Nanobody mutations at the surface of a ComN-like regulator

The target is a ComN-like post-transcriptional regulator from Longibaculum muris, and the sequence used may represent one domain of it. The site considered is largely helical, with adjoining loops, and mixes acidic, polar and aromatic side chains. The binder is a 124-residue nanobody (VHH).

Target sequence: MNTEEMMNQIEILCTSLSKKNYAEHIQKGYNLLKEWYDLGYKKDDVYHILHQYYQNLDDELISDFIADLMDNIVGWCSPQMRIWKD

Starting nanobody: QVQLVESGGGLVQAGGSLRLSCAASERTSRIIKQGWFRQAPGKEREFVAAIKRALGFTDYADSVKGRFTISRDNNKNTISLQMNSLKPEDTAVYYCAARVLESDEDGKPPKTHWGQGTQVTVSS

All structures and binding effects described here are computed, and none is measured. Residues are numbered sequentially along each chain, not by an antibody scheme. Mutations are always in the nanobody, and each variant is built on and compared with the best design so far. The starting design has no reliably modelled position on the target.

1. The first variant changes K to Q at position 52 in CDR2 and R to K at position 99 in CDR3. Neither original residue has a defined partner. Predicted binding is unchanged, and the starting design is kept. The variant also fails to dock convincingly, so it says little about either position.

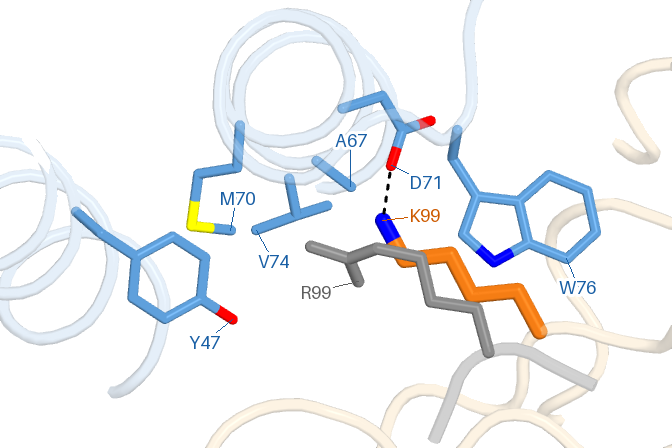
R to K at position 99 near target D71 and W76, with the old side chain in gray, the new one in orange and target residues in blue. Only one of the repeated predictions is pictured each time, with dashes for its possible hydrogen bonds; some don't hold up in repeat predictions, and the text doesn't count them.

2. Two CDR3 residues, likewise without defined contacts, are enlarged: A to L at position 97 and A to I at position 98. The pair makes no appreciable difference to predicted binding and is dropped. The added hydrophobic bulk leaves the placement uncertain.

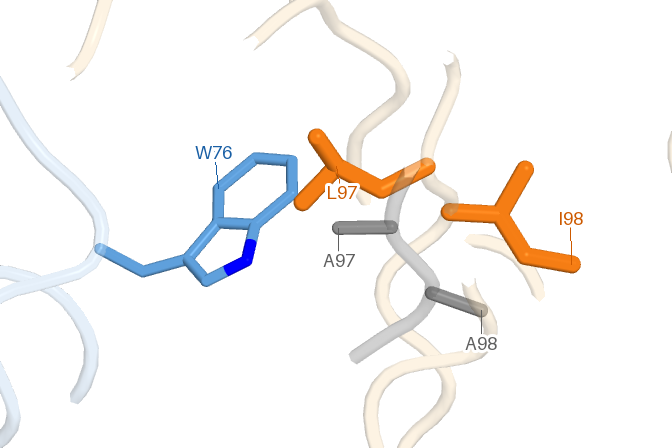
A to L at position 97 and A to I at position 98, with target W76.

3. K to Q at position 52 returns, now with A to R at position 54, another CDR2 residue without a known partner. Predicted binding is improved, and both mutations are carried forward. The nanobody now docks in a defined way: R54 packs against target E60 and D64 and forms salt bridges with them, while Q52 grazes target Y22, D64 and D68. Arginine plausibly suits this acidic patch, although neither mutation is tested alone.

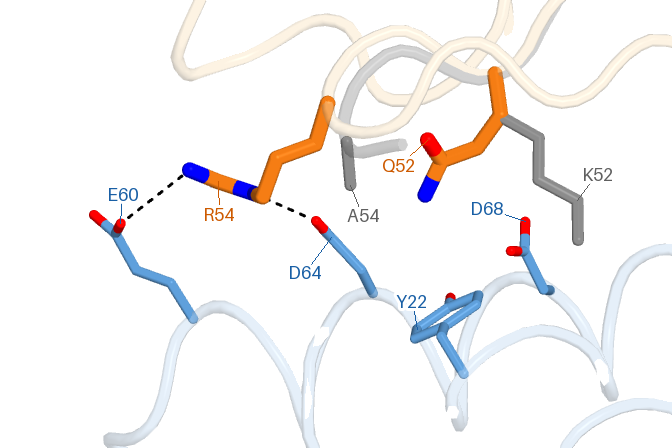
K to Q at position 52 and A to R at position 54 in superposed designs, with target Y22, E60, D64 and D68.

4. The mutation R to H at position 54 replaces the side chain paired with target E60 and D64. Predicted binding stays level, and arginine is retained. H54 packs against both acids and hydrogen-bonds to E60, while nanobody L55 gains contact with target L61. A polar residue that reaches the acids seems able to serve without salt bridges.

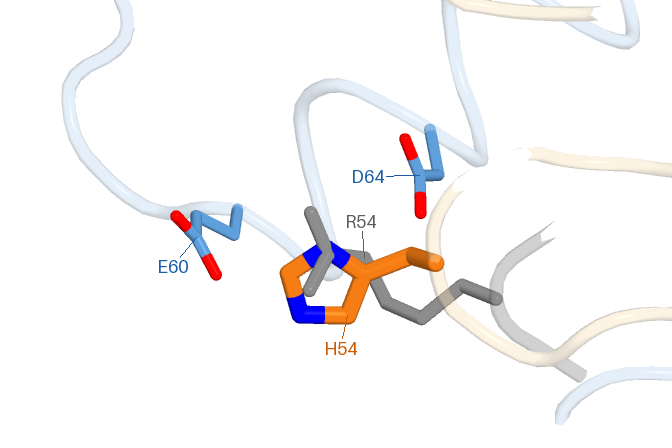
R to H at position 54, with target E60 and D64.

5. This variant combines R to M at position 99 with K to S at position 108, both in CDR3. R99 lies against target W76 and forms a salt bridge with D71, while K108 has a backbone-mediated hydrogen bond with target H51. The result is a much poorer predicted binder, with no dependable placement. Losing the charge beside D71 is a likely cause, but position 108 may contribute.

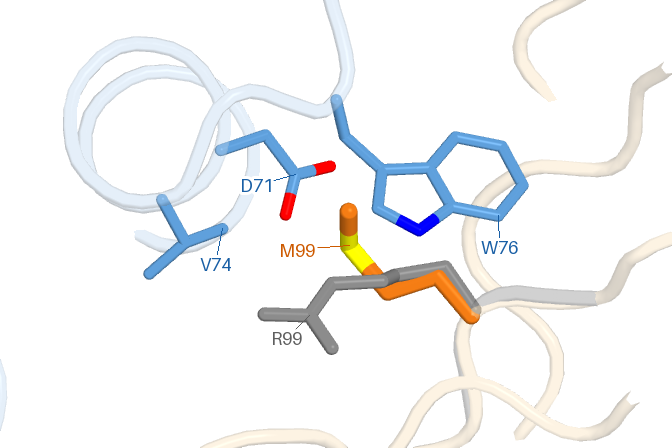
R to M at position 99, superposed on the earlier design, with target D71, V74 and W76.

6. Here the mutations are Q to Y at position 52 and P to G at position 110 in CDR3. Q52 lightly contacts target Y22, D64 and D68, and P110 brushes target Y47. Predicted binding is reduced, and the docking becomes uncertain. Tyrosine may crowd the interface, or glycine may loosen CDR3; the variant cannot distinguish these explanations.

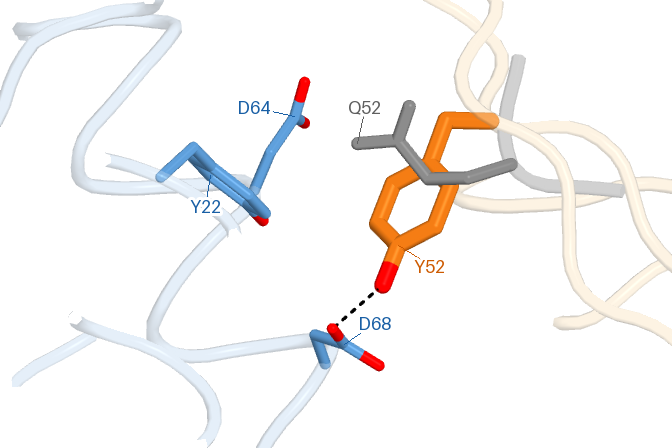
Q to Y at position 52, with target Y22, D64 and D68.

7. F to I at position 57 in CDR2 accompanies R to I at position 99. F57 rests on target Y22, and R99 engages target D71 and W76. Together they are expected to hurt binding severely, and no reliable complex emerges. As in variant 5, an uncharged residue at 99 cannot pair with D71, though the loss of the aromatic ring at 57 could also matter.

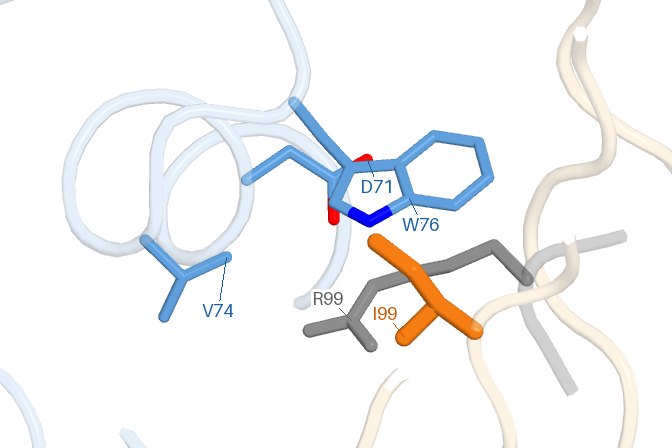
R to I at position 99, with target D71, V74 and W76.

8. A single CDR1 mutation, K to N at position 33, replaces a residue that forms salt bridges with target D68 and D71 and packs on W76. Predicted binding falls sharply, and the nanobody loses its defined placement. Asparagine is shorter and neutral, so it probably cannot both cover the tryptophan and complement the acids.

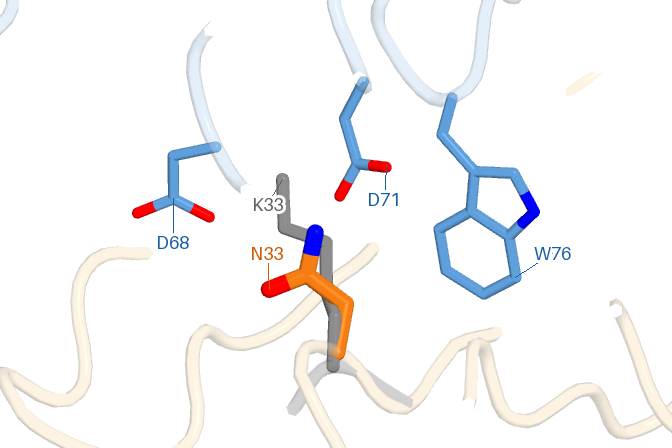
K to N at position 33, superposed on the earlier design, with target D68, D71 and W76.

9. The next variant carries Q to G at position 34 in CDR1 and L to F at position 101 in CDR3. Q34 has only slight contact with target W76, and L101 packs on target Y54. This is a far better predicted binder and becomes the best design so far. G34 remains marginal to W76, F101 packs on Y54, and nanobody D59 now packs against and hydrogen-bonds to target S78. The larger ring may fit the helical surface better, or glycine may let the nanobody settle differently; their shares are unresolved.

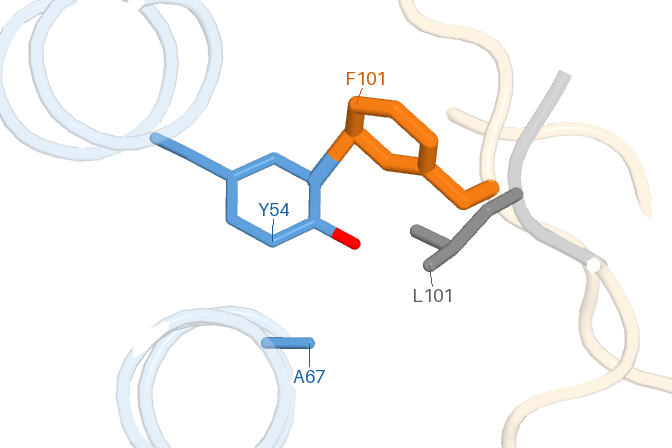
L to F at position 101, with target Y54 and A67.

10. In CDR3, S to N at position 103 is paired with G to V at position 107. S103 has a backbone-mediated hydrogen bond with target Q55, and G107 skims target H48 and H51. Predicted binding is essentially unchanged, and neither mutation is kept. N103 has no persistent partner, V107 just reaches H51, and nanobody F57 loses contact with target A23. These contacts appear to be peripheral.

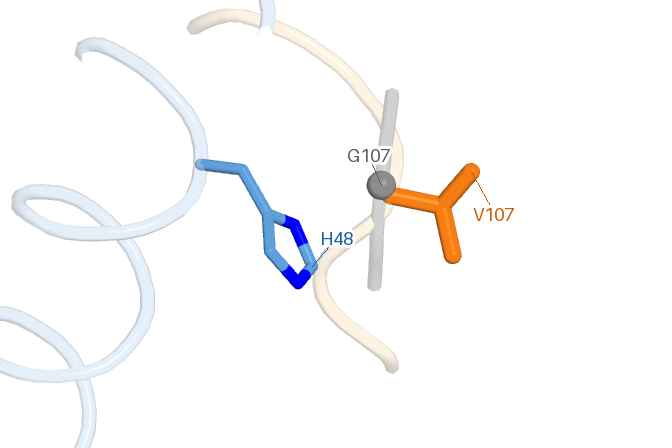
G to V at position 107, with target H48.

11. K to H at position 33 again replaces the lysine that engages target D68, D71 and W76. Predicted binding is greatly reduced. H33 still packs on D68 and W76 and hydrogen-bonds to both acids, but the salt bridges are gone. Together with variant 8, this suggests that the site needs a positive charge here, which a mostly neutral histidine cannot supply.

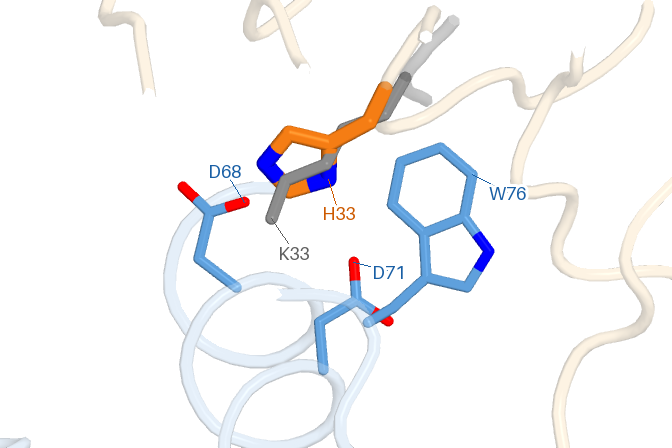
K to H at position 33, with target D68, D71 and W76.

12. F to N at position 57 is combined with G to K at position 107. F57 packs on target Y22 and A23, while G107 sits lightly against target H48 and H51. The variant is a much poorer predicted binder. N57 hardly reaches Y22 and nanobody L55 loses target K19, although K107 packs on target H48 and nanobody F101 gains target M70. Weaker hydrophobic packing by CDR2 is a plausible cause, but the lysine may share responsibility.

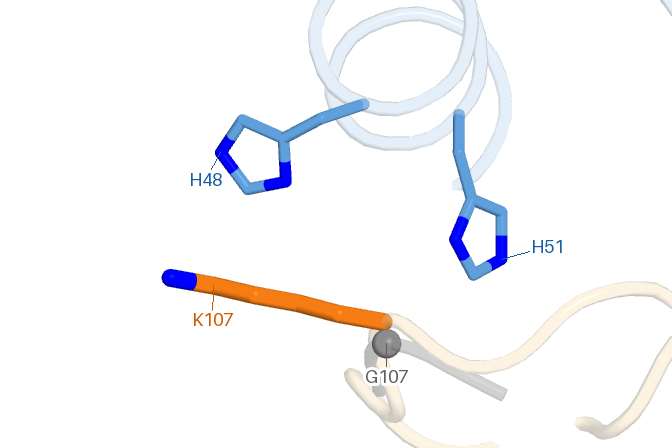
G to K at position 107, with target H48 and H51.

13. The mutation I to K at position 31 alters a CDR1 residue with no persistent target contact. Predicted binding is greatly improved, and this becomes the best design so far. K31 packs on target Y54. Nanobody R30 gains packing and a salt bridge with target E60, and R99 gains a salt bridge with target D68, while nanobody I32 leaves target A67. Lysine probably helps by reaching the tyrosine and adding positive charge near an acidic surface, with neighbouring residues adjusting around it.

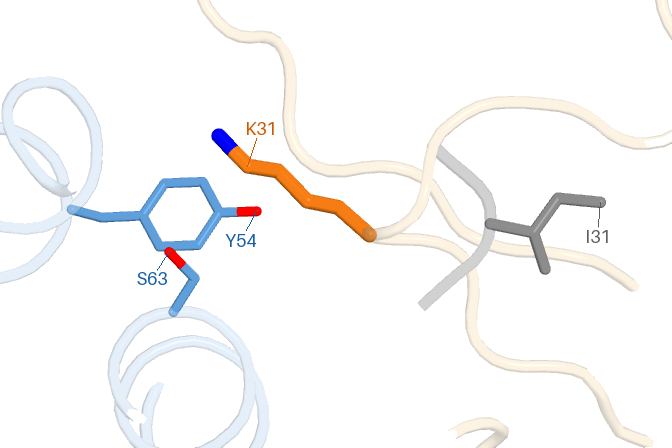
I to K at position 31 in superposed designs, with target Y54 and S63.

14. R to K at position 99 is joined by F to A at position 101. R99 pairs with target D68 and D71 and packs on W76; F101 by now contacts target Y47, Y54, A67, M70 and D71. A large loss of binding is predicted. K99 keeps D71 and W76 but not the D68 bridge, and A101 only grazes Y54. Nanobody K31 also loses Y54, and nanobody R54 lies near the like-charged target K19. Removing the ring's broad packing is the likeliest cause, though it is not isolated.

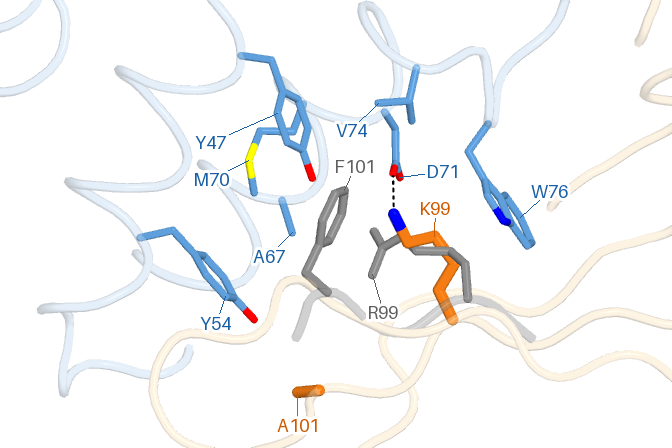
R to K at position 99 and F to A at position 101, with target Y47, Y54, A67, M70, D71 and W76.

15. This variant makes K to I at position 31 and E to D at position 102 in CDR3. K31 rests on target Y54, and E102 has a backbone-mediated hydrogen bond with target H51. Predicted binding is strongly reduced. Neither new residue holds a steady contact, and the salt bridges from nanobody R30 to target E60 and from R99 to target D68 disappear. This largely reverses variant 13, pointing to position 31 as the probable cause.

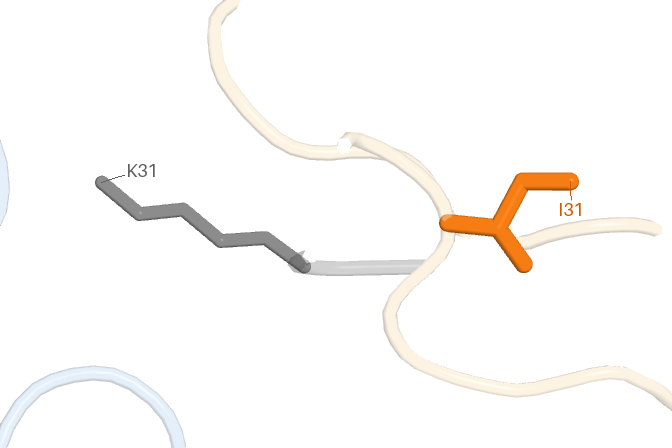
K to I at position 31 in superposed designs, with no target residue near enough to be drawn.

16. D to H at position 59 in CDR2 comes with D to P at position 104 in CDR3. D59 packs on target S78 and hydrogen-bonds to its side chain and backbone, while D104 brushes target Q55. The pair is expected to hurt binding badly. H59 has no lasting contact, P104 makes a backbone-mediated hydrogen bond with Q55, and nanobody R30, K31 and F57 lose some packing. Histidine may be unable to replace the carboxylate at S78, and proline may also distort CDR3.

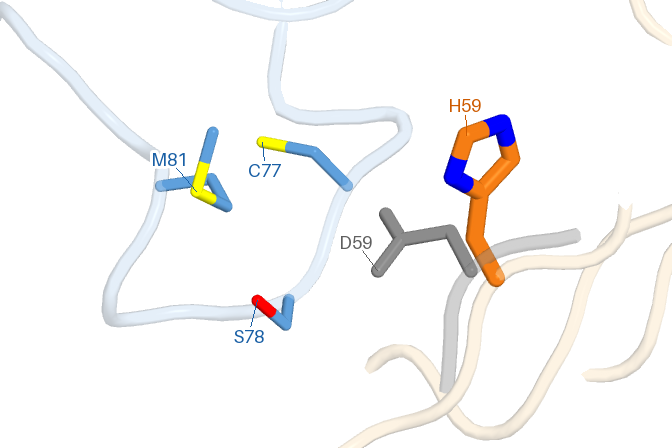
D to H at position 59, with target C77, S78 and M81.

17. A to E at position 50 in CDR2 is tested with F to L at position 101. A50 packs on target W76, and F101 spans the patch around target Y47, Y54 and M70. Predicted binding drops steeply, leaving no trustworthy docking. Earlier designs dock with L101, which casts suspicion on placing a larger, charged residue against W76, although losing the ring may add to the damage.

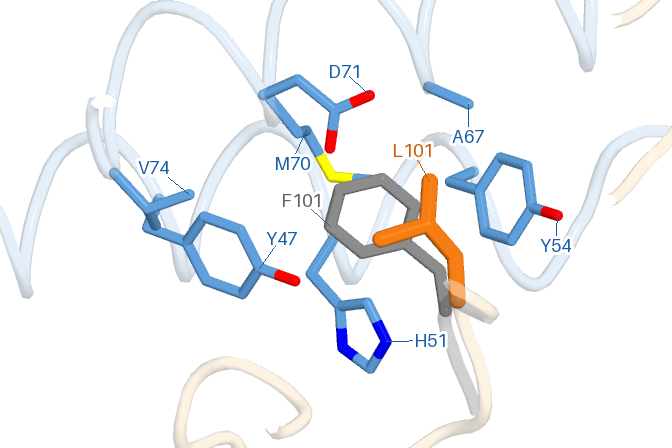
F to L at position 101, with target Y47, Y54, A67 and M70.

18. E to D at position 102 is now paired with G to L at position 107. Both original residues have backbone-mediated hydrogen bonds with target H51. Predicted binding is about the same, and the mutations are not adopted. D102 preserves its bond, L107 packs on target H48, and nanobody F101 gains target V74. Tolerance of D102 here supports attributing the loss in variant 15 mainly to position 31.

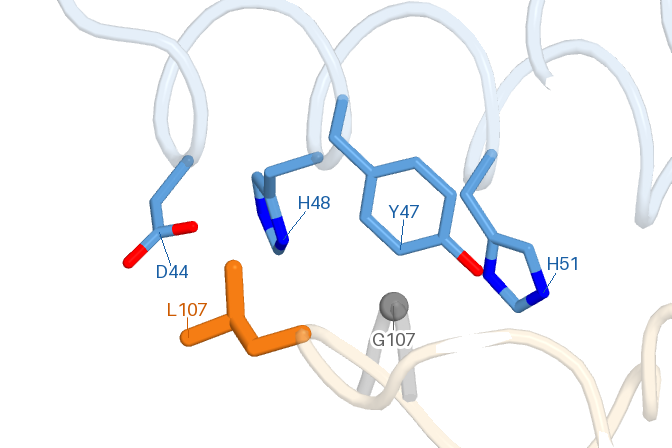
G to L at position 107, with target D44, Y47, H48 and H51.

19. L to S at position 55 shortens a CDR2 residue that packs on target K19 and Y22. Predicted binding shows no clear change, so leucine stays. S55 keeps only Y22. Nanobody Q52 gains target D64 but loses its hydrogen bond to Y22, F57 gains target I26, and R30 and A50 lose some packing. These shifts may offset one another, and a large side chain seems unnecessary here.

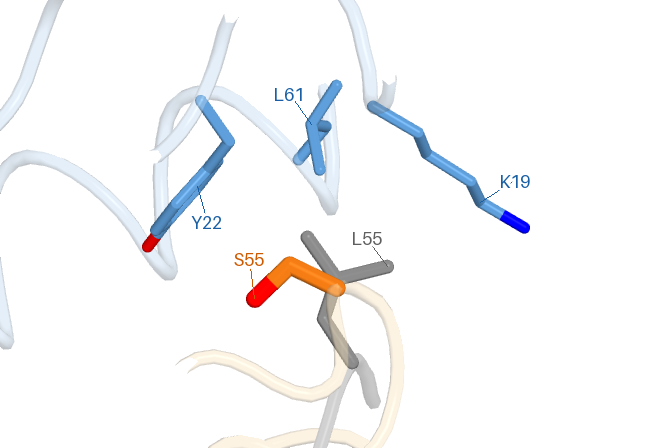
L to S at position 55, with target K19, Y22 and L61.

The best design overall is variant 13, a far better predicted binder than the start, with a confidently modelled interface. It carries I to K at position 31, Q to G at position 34, K to Q at position 52, A to R at position 54 and L to F at position 101.

Final nanobody: QVQLVESGGGLVQAGGSLRLSCAASERTSRKIKGGWFRQAPGKEREFVAAIQRRLGFTDYADSVKGRFTISRDNNKNTISLQMNSLKPEDTAVYYCAARVFESDEDGKPPKTHWGQGTQVTVSS

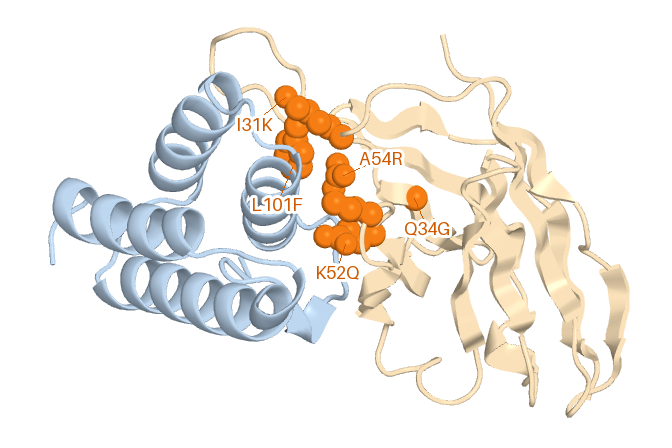
The complete final complex, with the target in pale blue, the nanobody in pale orange and side chains that differ from the start as orange spheres.

The predictions favor a binder that brings positive charge to the target's acidic helical surface and packs against the aromatic residues around it. The clearest preferences are lysine at nanobody position 33, pairing with target D68 and D71 beside W76, and lysine at 31, against target Y54. R99 shares the D68, D71 and W76 patch, while nanobody R30 and R54 meet target E60; histidine also serves at 54.

With less certainty, because the evidence comes from paired mutations, the predictions also favor phenylalanine at 101 across target Y47, Y54, A67 and M70, phenylalanine at 57 against target Y22 and A23, aspartate at 59 for target S78, and a small nonpolar residue at 50 against target W76. Nanobody positions 55, 102, 103 and 107 accept some substitutions without predicted gain. The changes to avoid are removing the positive charge at 31, 33 or 99, shrinking the aromatic residues at 57 or 101, and introducing an acid against the target's W76.